# Mutating a nanobody against a Trichoderma ABM domain-containing protein

An arginine on one of the target's helices stood out at this site, lying within reach of several residues from the binder's long CDR3 loop. The target was an ABM domain-containing protein from Trichoderma, possibly a single domain of it, and the binder was a 126-residue nanobody. Every structure and binding verdict here was computed, not measured.

Target sequence: MSTSEAIHQCVFIYPKPDKLDQVRQIFKQLADAAQADEPGSLVWAVHERDISAGEPMIVVWEIYENAAARLAHRQNPVHVKLVRVLTEDGLFARPVEIMPLNHLAGSLGPGLKKV

Starting nanobody: QVQLVESGGGLVQPGGSLRLSCAASGSIFSLSVMGWYRQAPGKQRELVAHIYVNGYTDYADSVKGRFTISRDNAKNTVYLQMNSLKPEDTAVYYCNELLVTDDDSLDGLGLGPDSWGQGTQVTVSS

Structure prediction before any mutation:
Amino acid sequence: MSTSEAIHQCVFIYPKPDKLDQVRQIFKQLADAAQADEPGSLVWAVHERDISAGEPMIVVWEIYENAAARLAHRQNPVHVKLVRVLTEDGLFARPVEIMPLNHLAGSLGPGLKKV
Amino acid sequence: QVQLVESGGGLVQPGGSLRLSCAASGSIFSLSVMGWYRQAPGKQRELVAHIYVNGYTDYADSVKGRFTISRDNAKNTVYLQMNSLKPEDTAVYYCNELLVTDDDSLDGLGLGPDSWGQGTQVTVSS
Repeated sequence: MSTSEAIHQCVFIYPKPDKLDQVRQIFKQLADAAQADEPGSLVWAVHERDISAGEPMIVVWEIYENAAARLAHRQNPVHVKLVRVLTEDGLFARPVEIMPLNHLAGSLGPGLKKV
Repeated sequence: QVQLVESGGGLVQPGGSLRLSCAASGSIFSLSVMGWYRQAPGKQRELVAHIYVNGYTDYADSVKGRFTISRDNAKNTVYLQMNSLKPEDTAVYYCNELLVTDDDSLDGLGLGPDSWGQGTQVTVSS
């Protein structure tokens, strides 16, 4: 794969119900760091499953400019620190799922820049 | 497999200086967050300093202003310059490596496992 190709993926997080608020705050901090420090993280948007739809789940929609940008995201000191908390504190009911995606179609609307 | 070898420890008087070195082999050093931890007798291992791939550094409050972590990616080596040493700095100092990878096959969010050195003793006494 060329290092110049954009990387598309979704990451699925399954917080334990009693840890949901802690996990929500961590992912808010990760999103803030991506916005502040990571110009190559073109989309880093955190959504959560509607509680009426089933078990707690957080999904992160991620688009990186290229492989170097995704690596830079993973090397952000904020990312390293918070991911260690996520993995060491037993916060998840199930393992994290990373789903690589290929762009098929579509575009961002002009108002989405304010996400 | 990663091997981390610490050196530079020893006996020093209060107010003195030491420079610790940690040579890494078998690692992708340029992708790693490097760190120094220490463990005094009867105490838990504690963070001393980290140096991140982008050059950002973190320090424990107890060593800020006295210790400096640095790295030389060409030599796969991380250093800890320790100045103004105090008796409470007496401990075994351990080098730590945390690989940050672009490999999606790992079970974390891009973090590999920690690797640890065997440690080097630093003793500060008059």

Residues were numbered sequentially along each chain, without an antibody scheme. That arginine, R74, shared a largely helical surface with the target's R70, K81 and R84, and with nonpolar residues such as L71, P77, V80 and V83. Target V96 lay nearby in a loop, and I98 in a strand.

In the starting model, CDR2 rested against target Q75, P77, V80 and K81, while CDR3 spanned the site from R70 to R84 and V96. Each mutant was built on, and compared with, the best design so far, called the reference.

## 1. L109A

What L109A produced was essentially unaltered predicted binding. In CDR3, the leucine had packed against target V83 and V96 and made a backbone hydrogen bond with H79. Alanine only grazed target R74, H79 and V83, and binder T101 lost its backbone hydrogen bond with R74. These losses did not explain the level result. The starting design remained the reference.

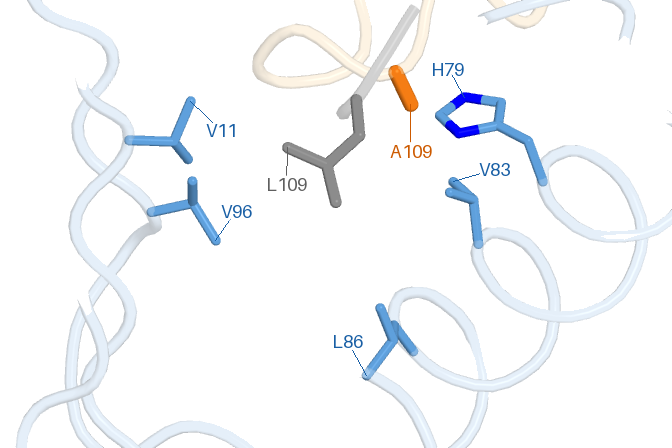
L109A with target V11, H79, V83, L86 and V96, showing the old side chain in gray, the new one in orange and target residues in blue. Each close-up shows one of several predicted models, with close polar atoms joined by dashes; the text goes by what most predictions agree on, which may be fewer bonds.

## 2. H50E

In silico, H50E raised affinity for the target. The CDR2 histidine had made no lasting contact, whereas glutamate formed a salt bridge with target R84. Giving an idle position a negative charge within reach of an arginine was the likely source of the gain. This mutant became the reference.

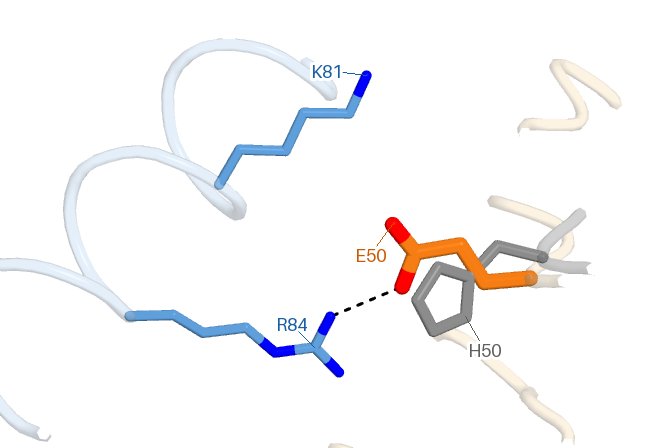
H50E beside target K81 and R84.

## 3. G108P

With G108P, binding was expected to increase relative to the reference. The CDR3 glycine had only brushed target V96 and I98. Proline packed against both, and the position gained a backbone hydrogen bond with target R74. The ring probably supplied nonpolar surface that glycine lacked, and may also have steadied the loop. G108P was carried forward with H50E.

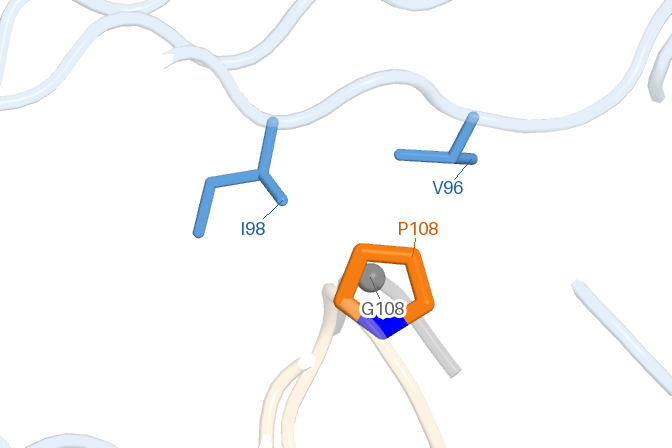
G108P beside target V96 and I98.

## 4. L31R+V100I

Under L31R+V100I, predicted binding was better. In CDR1, leucine had scarcely reached target L71 and Q75, while the longer arginine lay against L71. In CDR3, isoleucine kept valine's packing on target R74 and Q75 with an extra carbon.

Elsewhere, binder Y52 gained packing on target K81, binder L98 stopped packing on R84, and binder D102 lost its salt bridges with R70 and R74. Better packing may have outweighed those losses, but neither mutation could be credited alone. Both entered the reference.

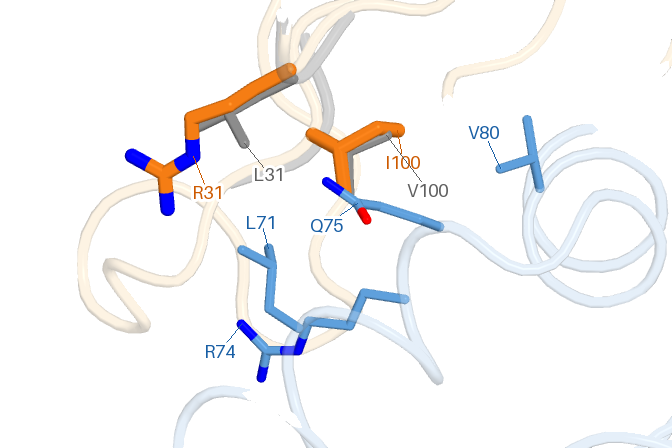
L31R+V100I with target L71, R74, Q75 and V80.

## 5. L106S

What L106S gave was weaker modelled binding. Neither leucine nor serine held a persistent contact with the target from this CDR3 position, so the contacts offered no explanation. An indirect effect on the loop's shape was possible, and the leucine was retained.

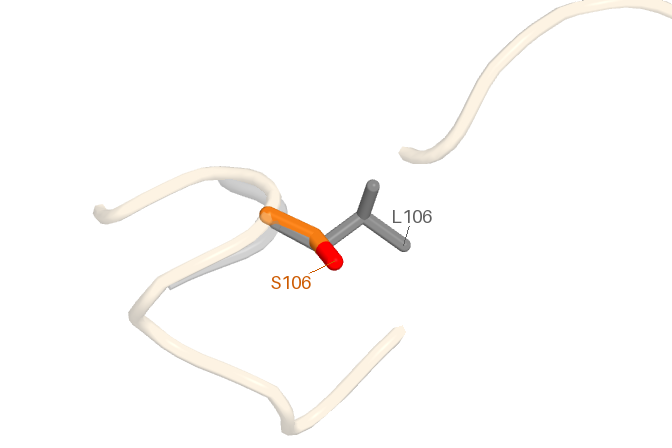
L106S, with no target residue close enough to be drawn.

## 6. D102E

In silico, D102E left affinity about where it was. Both acids made a backbone hydrogen bond with target R70, and the longer glutamate also packed on L71. The shared bond may have mattered more at this CDR3 position than side-chain length. The reference kept aspartate.

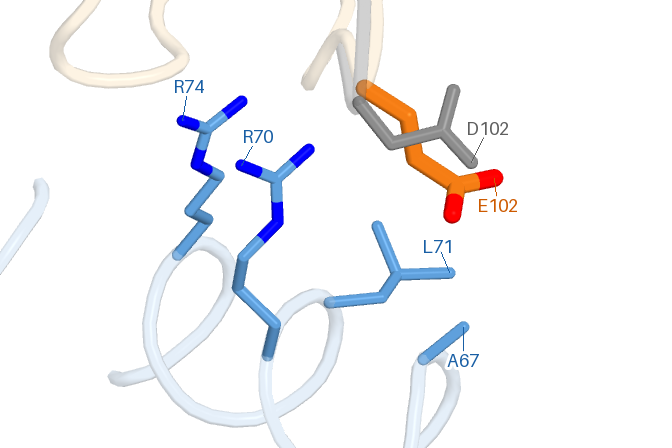
D102E among target A67, R70, L71 and R74.

## 7. I100N

Once I100N was introduced, binding was expected to fall far below that of the reference. Asparagine stayed against target Q75 but exchanged isoleucine's packing on R74 for a hydrogen bond to the R74 backbone. Binder Y52 also lost its packing on target K81.

Arginine has a nonpolar stem beneath its charged tip, and covering it with valine or isoleucine appeared to suit this spot better than offering a polar amide. The mutation was discarded.

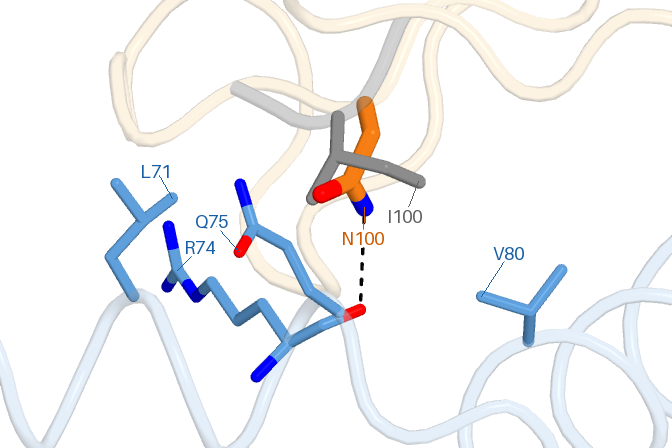
I100N with target L71, R74, Q75 and V80.

## 8. L98E+D104W

Under L98E+D104W, both in CDR3, predicted binding was much worse. Binder L98 had been in only marginal contact with target V80 and R84, and glutamate there formed a salt bridge with R84. Binder D104 had formed salt bridges with target R70 and R74 and packed on I98. Tryptophan gave up those bridges, packing instead on target R70, I98 and P100.

Losing the aspartate's charge was a plausible cause, although the pair did not separate the effects of the mutations. Neither was kept.

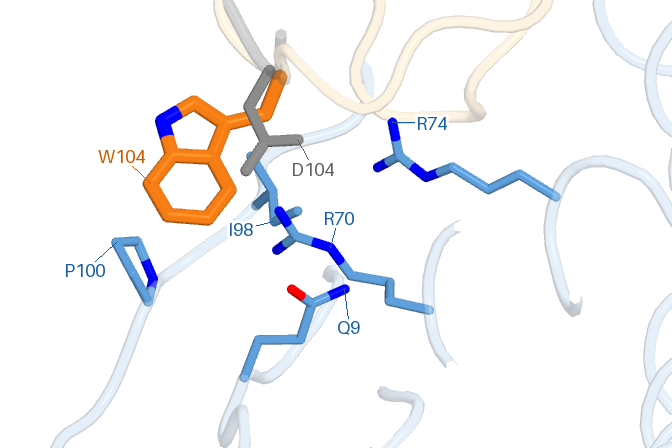
D104W with target Q9, R70, R74, I98 and P100.

## 9. D104K

What D104K produced was far weaker predicted binding. Lysine lost the salt bridges with target R70 and R74 and the packing on I98, and merely skimmed target P100. Binder D102 regained salt bridges with those arginines but lost its backbone hydrogen bond with R70.

A positive side chain probably suited this basic patch poorly, and the neighboring acid apparently could not compensate. D104 stayed in the reference.

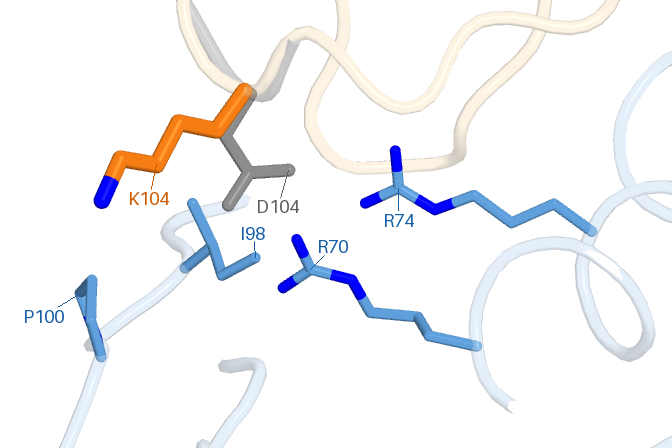
D104K with target R70, R74, I98 and P100.

## 10. I28D

In silico, I28D made no appreciable difference to affinity. This CDR1 position had no sustained target contact with either side chain. An added negative charge seemed to offer little when it had no partner, even against a basic site. The reference was unchanged.

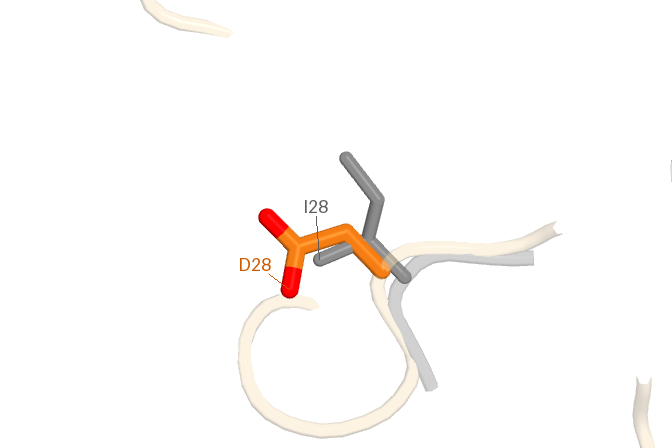
I28D, with no target residue near enough to appear.

## 11. N96F

With N96F, binding was expected to decrease relative to the reference. At the base of CDR3, asparagine and phenylalanine alike made only glancing contact with target R84. The contacts did not account for the decline, though the larger ring may have disturbed the loop's footing. The mutation was dropped.

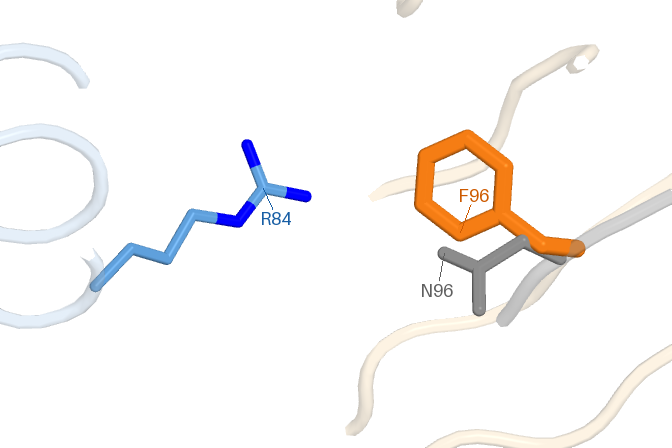
N96F beside target R84.

## 12. D104P

Under D104P, modelled binding was much worse. Proline preserved the packing on target I98 but could not form salt bridges with R70 and R74. It may also have strained the backbone. However, the tryptophan, lysine and proline mutants all lacked a carboxylate here and all fell sharply in the predictions, which pointed to the charge pairing as the common cause. Aspartate was retained.

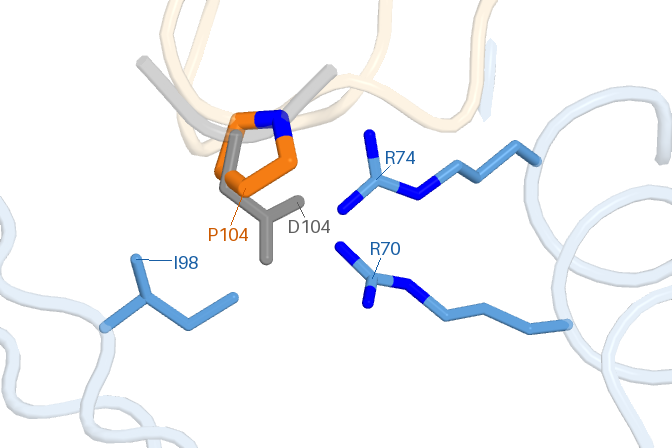
D104P with target R70, R74 and I98.

## 13. Y52F

What Y52F yielded was nearly unchanged predicted binding. Phenylalanine packed on target P77, V80 and K81, just as the CDR2 tyrosine had. The aromatic ring therefore seemed to do the work, with little help from the hydroxyl. The reference kept tyrosine.

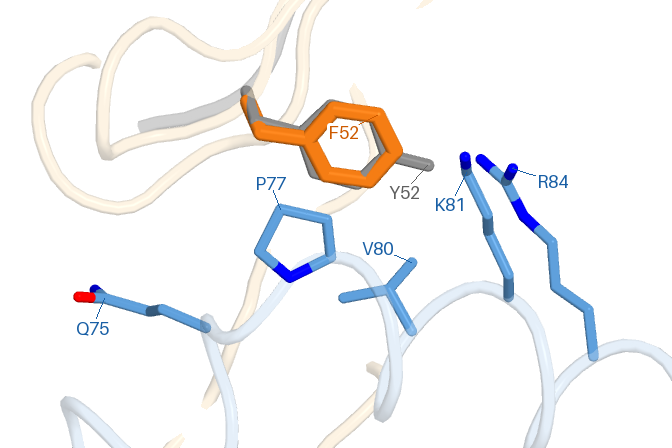
Y52F with target Q75, P77, V80, K81 and R84.

## 14. V33F

In silico, V33F lowered affinity sharply. The CDR1 valine had made only faint contact with target V80, whereas phenylalanine packed on V80 and R84. The added contact did not itself explain the loss, but the ring may have crowded a space suited to a smaller side chain. The mutation was not adopted.

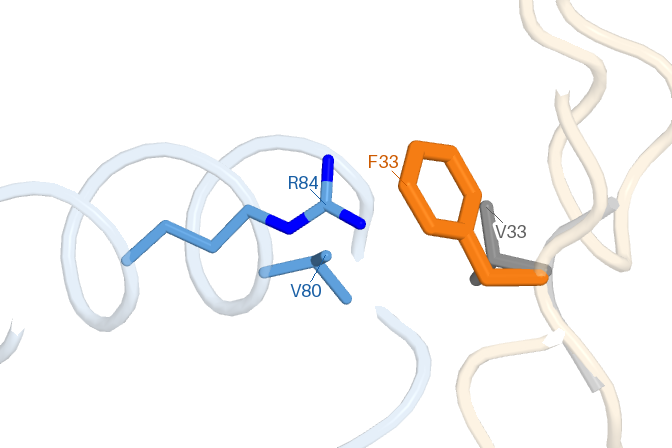
V33F beside target V80 and R84.

## 15. L109N

Once L109N was made, binding was expected to drop below that of the reference. Asparagine kept the backbone hydrogen bond with target H79 and the packing on V83, but no longer packed on V96. Binder D104 also lost its packing on target I98, and binder P108 its packing on target V96.

Since alanine had been tolerated here, the trouble may have been a polar amide among nonpolar residues, more than the loss of leucine itself. That comparison was tentative, because alanine had been tested before P108 was present. Leucine was kept.

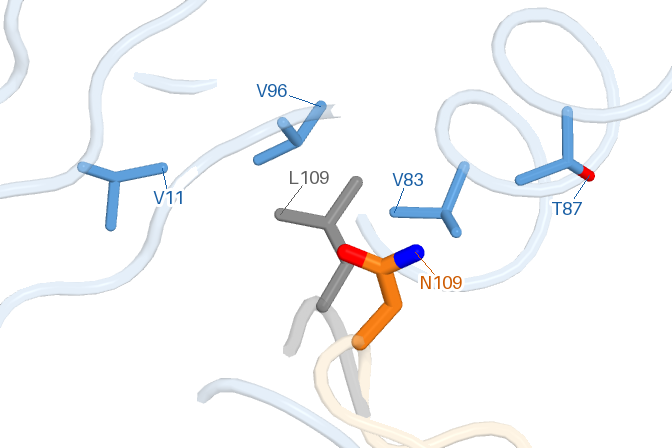
L109N among target V11, V83, T87 and V96.

## 16. L111F

Under L111F, predicted binding was worse. In the reference, this CDR3 leucine packed on target V83, and phenylalanine extended the contact to V80 and R84. Broader contact again brought no benefit, perhaps because the rigid ring fitted the helix less comfortably. The reference was unchanged.

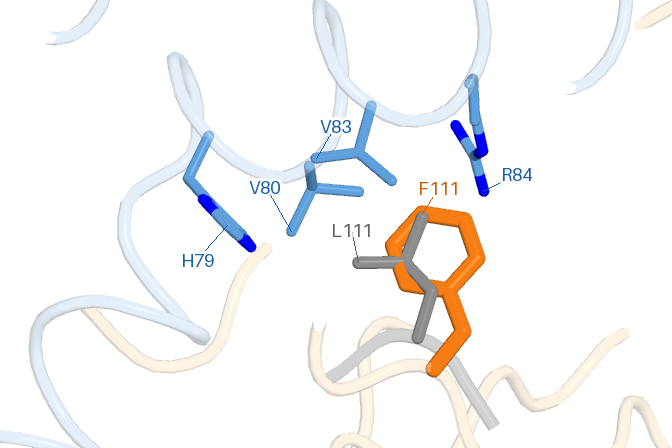
L111F with target H79, V80, V83 and R84.

## 17. V33E

What V33E produced was far weaker predicted binding. Valine had sat at the edge of contact with target V80, but the glutamate mutant could not be placed reliably on the target, so its contacts were unknown. Together with V33F, this suggested that the position needed a compact, nonpolar side chain. Valine was retained.

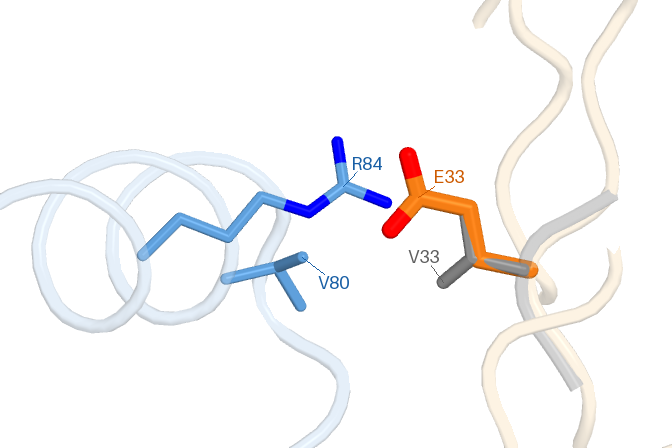
V33E with target V80 and R84.

## The best design and the target's preferences

The best design was the reference established by mutant 4, carrying L31R+H50E+V100I+G108P. Its predicted binding was far better than that of the starting nanobody, although its modelled interface was only moderately confident.

Final nanobody: QVQLVESGGGLVQPGGSLRLSCAASGSIFSRSVMGWYRQAPGKQRELVAEIYVNGYTDYADSVKGRFTISRDNAKNTVYLQMNSLKPEDTAVYYCNELLITDDDSLDPLGLGPDSWGQGTQVTVSS

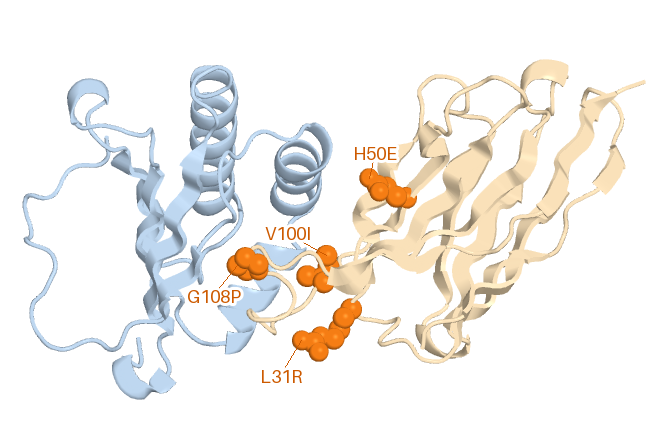
The whole final complex, with the target in pale blue, the binder in pale orange and side chains that differ from the start as orange spheres.

The predictions favored acids placed directly against the target's basic residues: binder D104 facing R70 and R74, and binder E50 facing R84. Binder D58 also paired with target K81, though it was never varied.

Around these charges, the predictions favored well-fitted nonpolar side chains. These were a branched aliphatic residue at binder position 100 against target R74 and Q75, proline at 108 against V96 and I98, and an aromatic ring at 52 over P77, V80 and K81. Leucines at binder positions 109 and 111 covered target V83, while binder R31 rested on L71 without its own contribution being isolated. Backbone hydrogen bonds joined CDR3 to target R70, R74 and H79.

The predictions argued against removing the acid at binder position 104, placing asparagine at 100 or 109, putting phenylalanine at 33, 96 or 111, or putting glutamate at 33. They also favored keeping binder L106, despite its lack of steady contact with the target.